# Reshaping a minibinder for a Methylomicrobium lacus response regulator

Let us begin with an aspartate, which puts a negative charge among the valine, isoleucine and leucines of one helix. It belongs to our target, a response regulator transcription factor from Methylomicrobium lacus, possibly just one domain of it. Nothing here comes from an experiment: structures and binding effects alike are computational predictions.

The target: MDNECIVFLVDDNEVIRDSLSLSLRLAGFTIETYASGPDFLNAYGEYRPGCLLIDLHMPRMNGLEVQQELNRRNIQMPIIFMTGYGTAQDATASLKAGAVDFLIKPISGSILYARIHDALSQVCPTHTVPARRLQRK

The starting minibinder, 77 residues long: MSVAEKLEKELEEMLRKKFGGLPKDERVKKGKEWAIEVLRYLEPIILEQIDDEEDILEVIRMAISPYLDKKVEELFQ

Co-folded model of the target and the binder:
Amino acid sequence: MDNECIVFLVDDNEVIRDSLSLSLRLAGFTIETYASGPDFLNAYGEYRPGCLLIDLHMPRMNGLEVQQELNRRNIQMPIIFMTGYGTAQDATASLKAGAVDFLIKPISGSILYARIHDALSQVCPTHTVPARRLQRK
Amino acid sequence: MSVAEKLEKELEEMLRKKFGGLPKDERVKKGKEWAIEVLRYLEPIILEQIDDEEDILEVIRMAISPYLDKKVEELFQ
Repeated sequence: MDNECIVFLVDDNEVIRDSLSLSLRLAGFTIETYASGPDFLNAYGEYRPGCLLIDLHMPRMNGLEVQQELNRRNIQMPIIFMTGYGTAQDATASLKAGAVDFLIKPISGSILYARIHDALSQVCPTHTVPARRLQRK
Repeated sequence: MSVAEKLEKELEEMLRKKFGGLPKDERVKKGKEWAIEVLRYLEPIILEQIDDEEDILEVIRMAISPYLDKKVEELFQ
């Protein structure tokens, strides 16, 4: 009944994963983190509202393969790919998900928070989505 | 709670989870190495998003290596 809206963070680089997790928790987002696509897919199970923030290039199972598996499960969630220079263009032609987006590494804070805010606003009640800026409480 | 205080609390929790089970000398060493790398990556991301000048200065102070090293040592003492 209470709609917890989750940012699912998947990145095999521990420093990047930990840093992004901290930055998002500081902003008030609820975060689940995974070091690999398979770990995320095994833990996700059935529909839970949120967005997926996922590294495009990971060993064994890349971000596009994770998207393909979510599509096979009929799971509709916004996906934001994190990628290095030049690879986002190749991925765009094969994507079918509605709210697909890309962040170019190194990650800009202003872009990160805005894109996650917008993605969660598509699937979550507006009052449950944290503000785009960090504030003292 | 300021942004810097919240960040410090989250860092302490992660340090305990990641390194608290290691031998004492290893957890201090690995904790310091991890903390500086994470803060180096995280700082430019969050500083743009903080409005309060006092919070900005507190985050910058926390990210300085000597201060950070002392906090890790105190945590695992």

That aspartate is the target's D18. The binder's first two helices lie against its helix, and the interface extends to the target's G109 region and a loop around L134. Every replacement is in the binder, and each mutant is built on, and compared with, the best design so far.

## K18N

K18, on the binder's first helix, forms salt bridges with the target's E14 and D18. With asparagine there, the mutant comes out behind in the prediction. N18 only grazes D18, so this acidic patch probably calls for lysine's reach and positive charge.

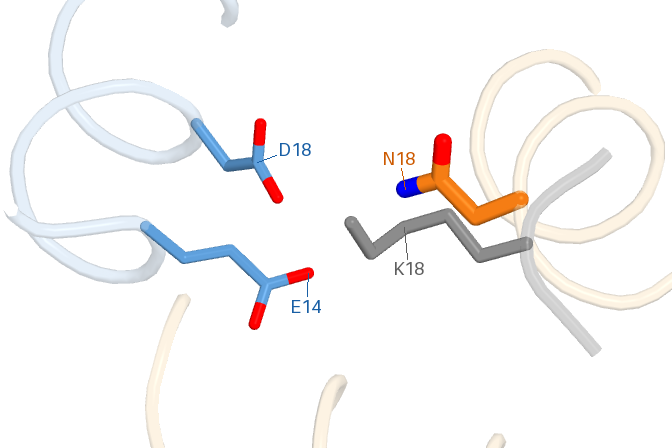
K18N beside the target's E14 and D18, with the old side chain gray, the new one orange and target residues blue. Each close-up shows one of several predicted models, with close polar atoms joined by dashes; only those that persist from model to model count as bonds in the text.

## E37H, V38A, I45V and E48D

Along the second helix, E37 rests on the target's V15, V38 on S19 and I45 on G109, while E48 hydrogen-bonds with S110 and R133. Replacing all four is predicted to be strongly deleterious. No reliable binding arrangement emerges, so we cannot read new contacts or single out a cause.

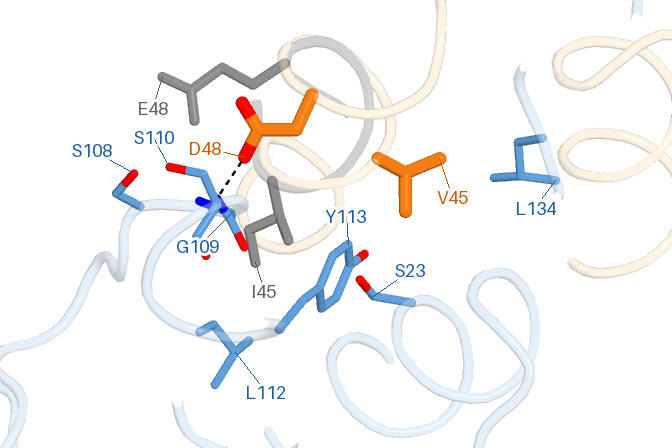
E48D and I45V near the target's S108, G109, S110 and Y113.

## K6E, L11I, K18R and I45F

Here K6 contacts the target's L26, L11 touches L22, K18 pairs with E14 and D18, and I45 meets G109. The mutant comes out far behind in the prediction. Its placement on the target is uncertain, and although L11I and K18R look conservative, we can neither blame nor clear them.

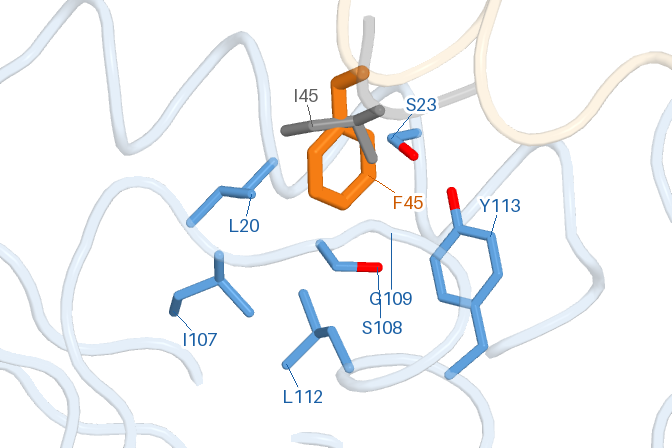
I45F among the target's L20, I107, G109 and L112.

## W34K, Y41E, Q49E and D55E

The binder's W34 hydrogen-bonds to the target's D18, Y41 covers I16, S19 and L20, Q49 lies against G109, S110, Y113 and L134, and D55 pairs with R136. These replacements together are predicted to be highly deleterious. The complex cannot be modelled with confidence; trading aromatic surface for charge may contribute, but no replacement is isolated.

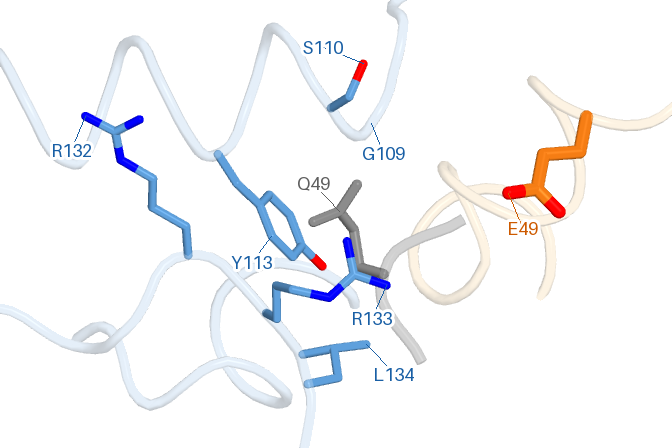
Q49E, laid onto the earlier design's pose, near the target's G109, S110, Y113 and L134.

## L42N

L42, midway along the second helix, nestles against the target's S19, L22 and S23. Asparagine puts the mutant far behind in the prediction. N42 gains a hydrogen bond to the backbone of S19 but leaves L22, and the binder's E10 loses its salt bridge to the target's R25. The new bond apparently cannot repay the lost hydrophobic packing.

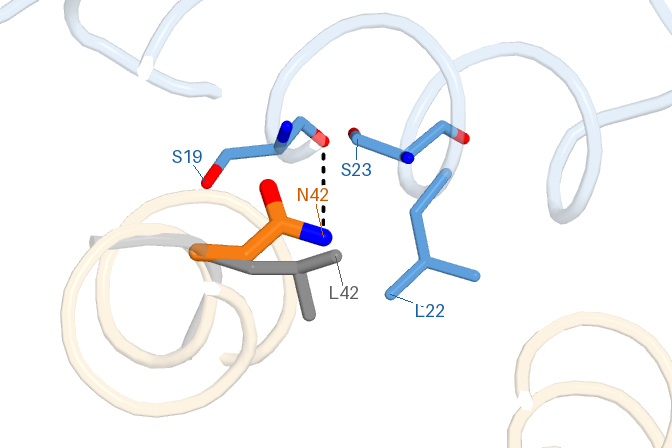
L42N against the target's S19, L22 and S23.

## W34H

Still working from the starting design, we return to W34, which leans on the target's D18 and hydrogen-bonds to it. Histidine is predicted to be beneficial, and this mutant becomes the best design so far. H34 keeps those interactions and also touches the target's E14 and V15, while the binder's K18 and V38 settle against D18. The smaller ring plausibly allows a closer fit without giving up the hydrogen bond.

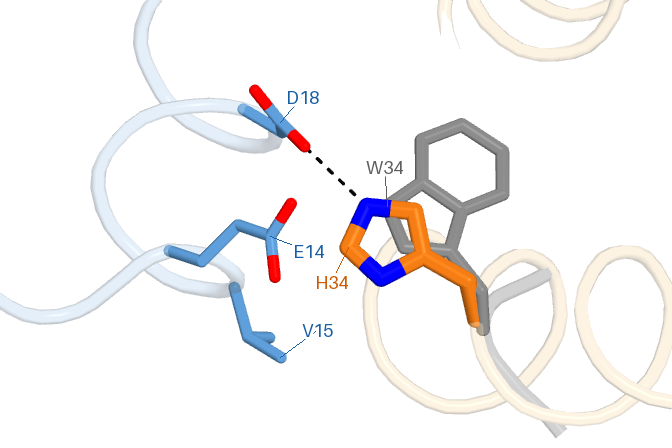
W34H beside the target's E14, V15 and D18.

## I46S

From the second helix, I46 spans the target's S23, L26 and L134. Serine is predicted to be strongly deleterious. S46 offers only a hydrogen bond to S23, and the binder's V3 also loses touch with L134. The likely problem is that a small hydroxyl side chain cannot fill the space between the target's leucines.

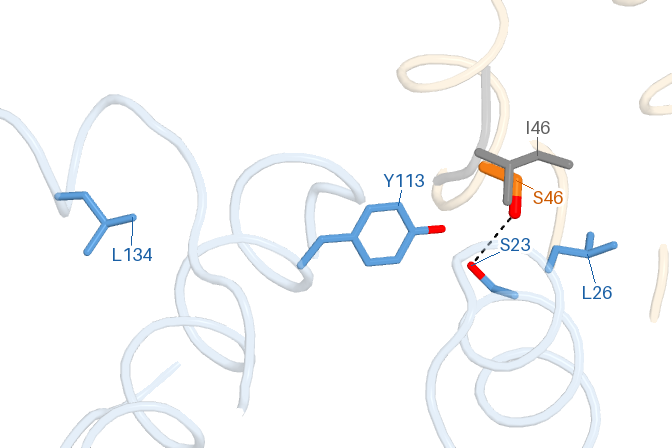
I46S with the target's S23, L26, Y113 and L134.

## V38Q

The binder's V38 sits on the target's D18 and S19, its backbone hydrogen-bonded to S19. In the prediction, the glutamine mutant comes out far behind. Q38 keeps that bond and adds one to the backbone of D18, but no longer packs against S19. A long polar side chain may fit poorly where the helices come close.

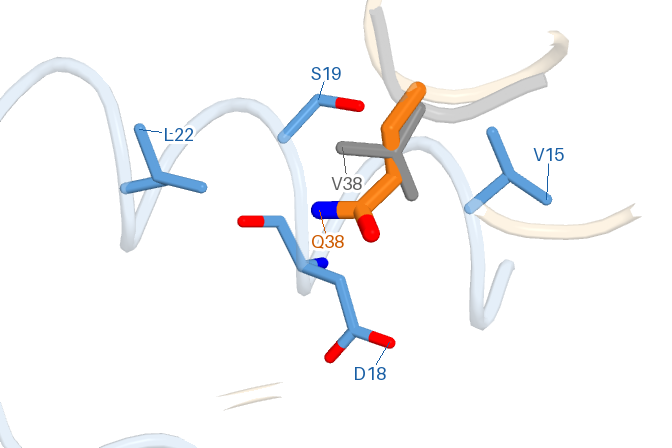
V38Q near the target's V15, D18, S19 and L22.

## K6E

In the best design so far, K6 on the first helix hydrogen-bonds to the backbone of the target's Q135 and touches K137. Reversing its charge is predicted to be neutral, and we keep lysine. E6 rests on the target's L26 instead, so relief from a neighboring like charge may be offset by the lost contacts.

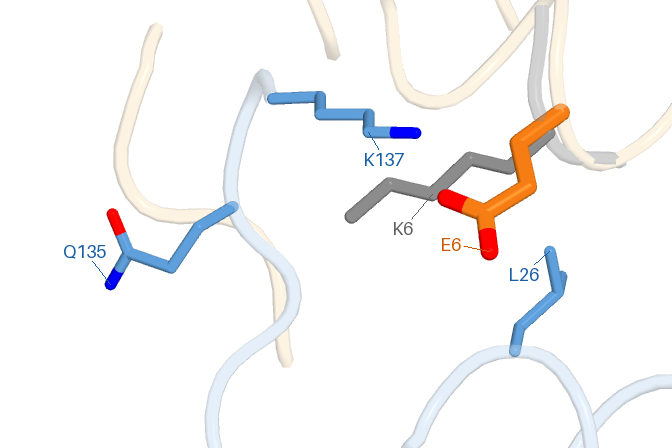
K6E with the target's L26, Q135 and K137.

## I45F

I45, on the second helix, now touches the target's I107 and G109. Phenylalanine alone leaves the mutant far behind in the prediction. Yet F45 retains those neighbors and reaches the target's L20 and L112. Its contacts do not explain the result, though the bulky ring might disturb the fit elsewhere.

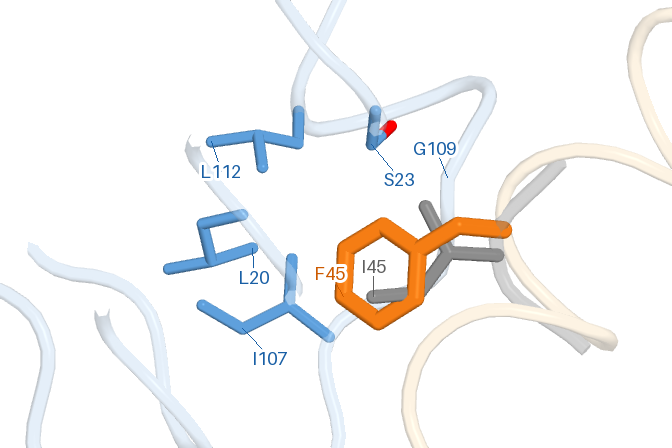
I45F beside the target's L20, I107, G109 and L112.

## K6E, I36K, D55E and I64E

K6 contacts the target's Q135 and K137, and D55, on the third helix, forms a salt bridge with R136. The binder's I36, on the second helix, and I64, in a loop, make no lasting target contact. This mutant comes out ahead in the prediction, and we carry all four replacements forward.

E6 moves onto the target's L26, E55 hydrogen-bonds to the backbone of R136, and K36 and E64 stay off the interface. Glutamate's longer reach at position 55 could help, as could removing hydrophobic side chains away from the target. K6E alone is predicted to be neutral, and we cannot divide the credit within this combination.

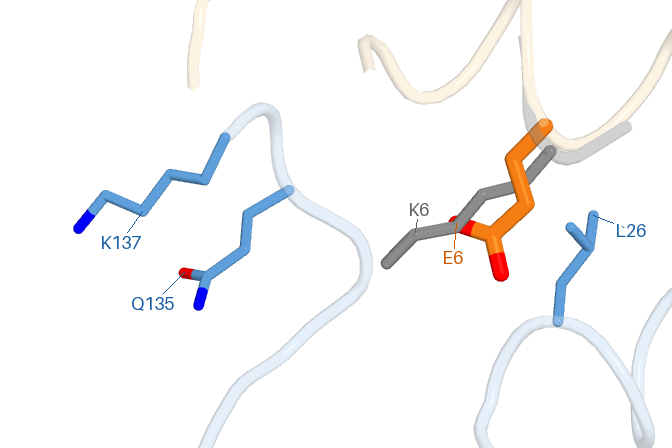
K6E near the target's L26, Q135 and K137.

## L7F

L7, on the first helix, leans on the target's L26. The prediction finds phenylalanine highly deleterious. F7 still touches L26, but the binder's M1 loses its backbone hydrogen bond with the target's K137, V3 leaves Q135 and I46 leaves S23. Perhaps the larger side chain nudges the helix out of position.

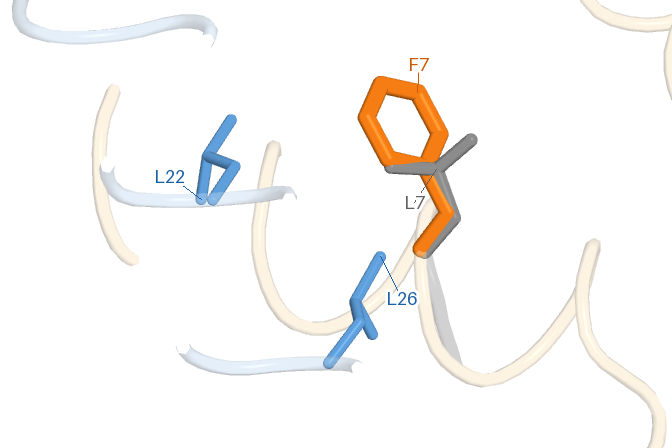
L7F beside the target's L22 and L26.

## E48D

Near the end of the second helix, E48 hydrogen-bonds with the target's S108, G109 and S110, and through its backbone with R133. Aspartate comes out about level in the prediction, so glutamate stays. D48 bonds to the side chain and backbone of S110 and retains R133, suggesting that either acid can serve this polar spot.

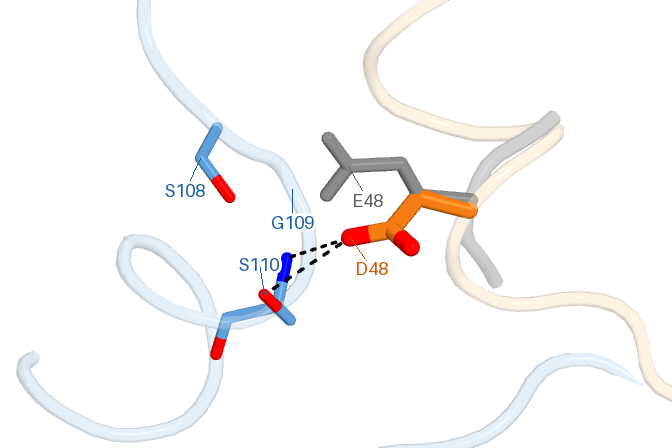
E48D with the target's S108, G109 and S110.

## L11E

L11, on the first helix, makes hydrophobic contact with the target's L22. Glutamate here is predicted to be deleterious. E11 hardly meets L22, presumably because a carboxylate is a poor partner for leucine.

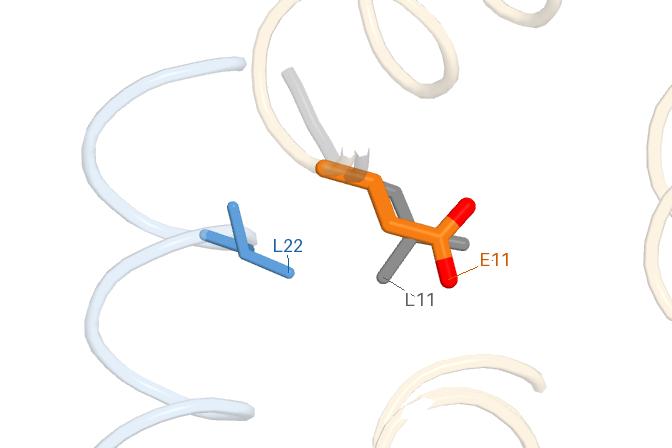
L11E next to the target's L22.

## H34K

The binder's H34 lies against the target's E14 and V15 and hydrogen-bonds to D18. With lysine, the mutant comes out behind in the prediction. K34 forms salt bridges with E14 and D18 but gives up the packing. A compact ring seems to suit this spot better than extra charge, perhaps because the binder's K18 already pairs with those acids.

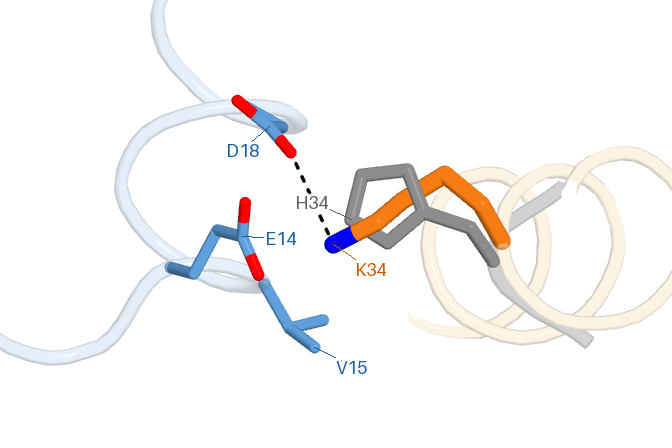
H34K beside the target's E14, V15 and D18.

## Q49M

Q49 closes the second helix, touching the target's G109, S110, Y113 and L134 and hydrogen-bonding to the backbone of S110. Methionine is predicted to be beneficial, and we keep it. M49 gives up that bond, preserves the packing and extends it to the target's R133, while its backbone bonds to R133 and L134 persist. A flexible nonpolar side chain probably suits the neighboring tyrosine and leucine better than an amide does.

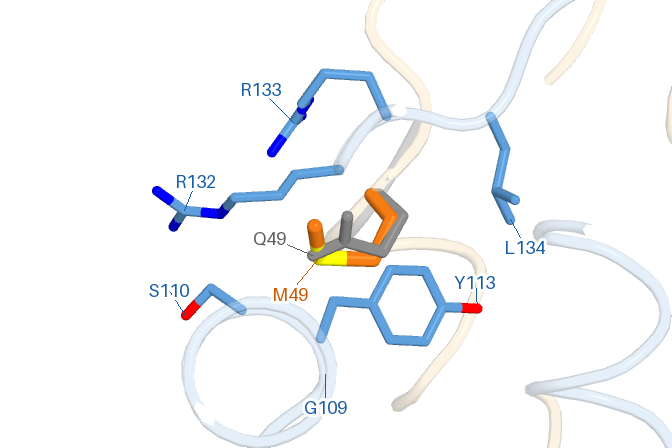
Q49M among the target's G109, S110, Y113, R133 and L134.

## K6E, W34H, I36K, Q49M, D55E and I64E together

These six replacements give the best design overall, which comes out far ahead of the start in the prediction and has a confidently modelled interface.

Its sequence: MSVAEELEKELEEMLRKKFGGLPKDERVKKGKEHAKEVLRYLEPIILEMIDDEEEILEVIRMAESPYLDKKVEELFQ

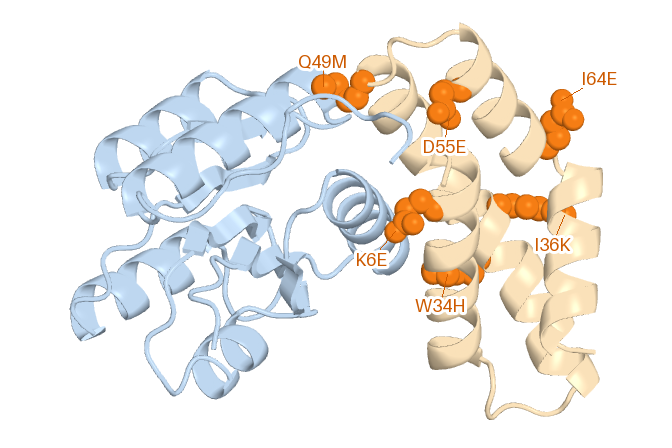
The whole final complex, with the target pale blue, the binder pale orange and side chains that differ from the start as orange spheres.

So what does this target want from a binder? At its acidic E14 and D18, the predictions favor lysine at binder position 18 and histidine at 34. Along the target's helix from S19 to L26, they favor aliphatic side chains: the binder's L7, L11, V38, L42 and I46. Around the target's S110, Y113 and L134, they favor methionine at binder position 49 and accept either acid at 48. The binder's E55 meets the target's R136, though its support comes only as part of a group.

The predictions argue against phenylalanine at binder positions 7 and 45, and against polar side chains at 11, 38, 42 and 46. Across that central stretch, they favor snug nonpolar packing, even when a new hydrogen bond is on offer.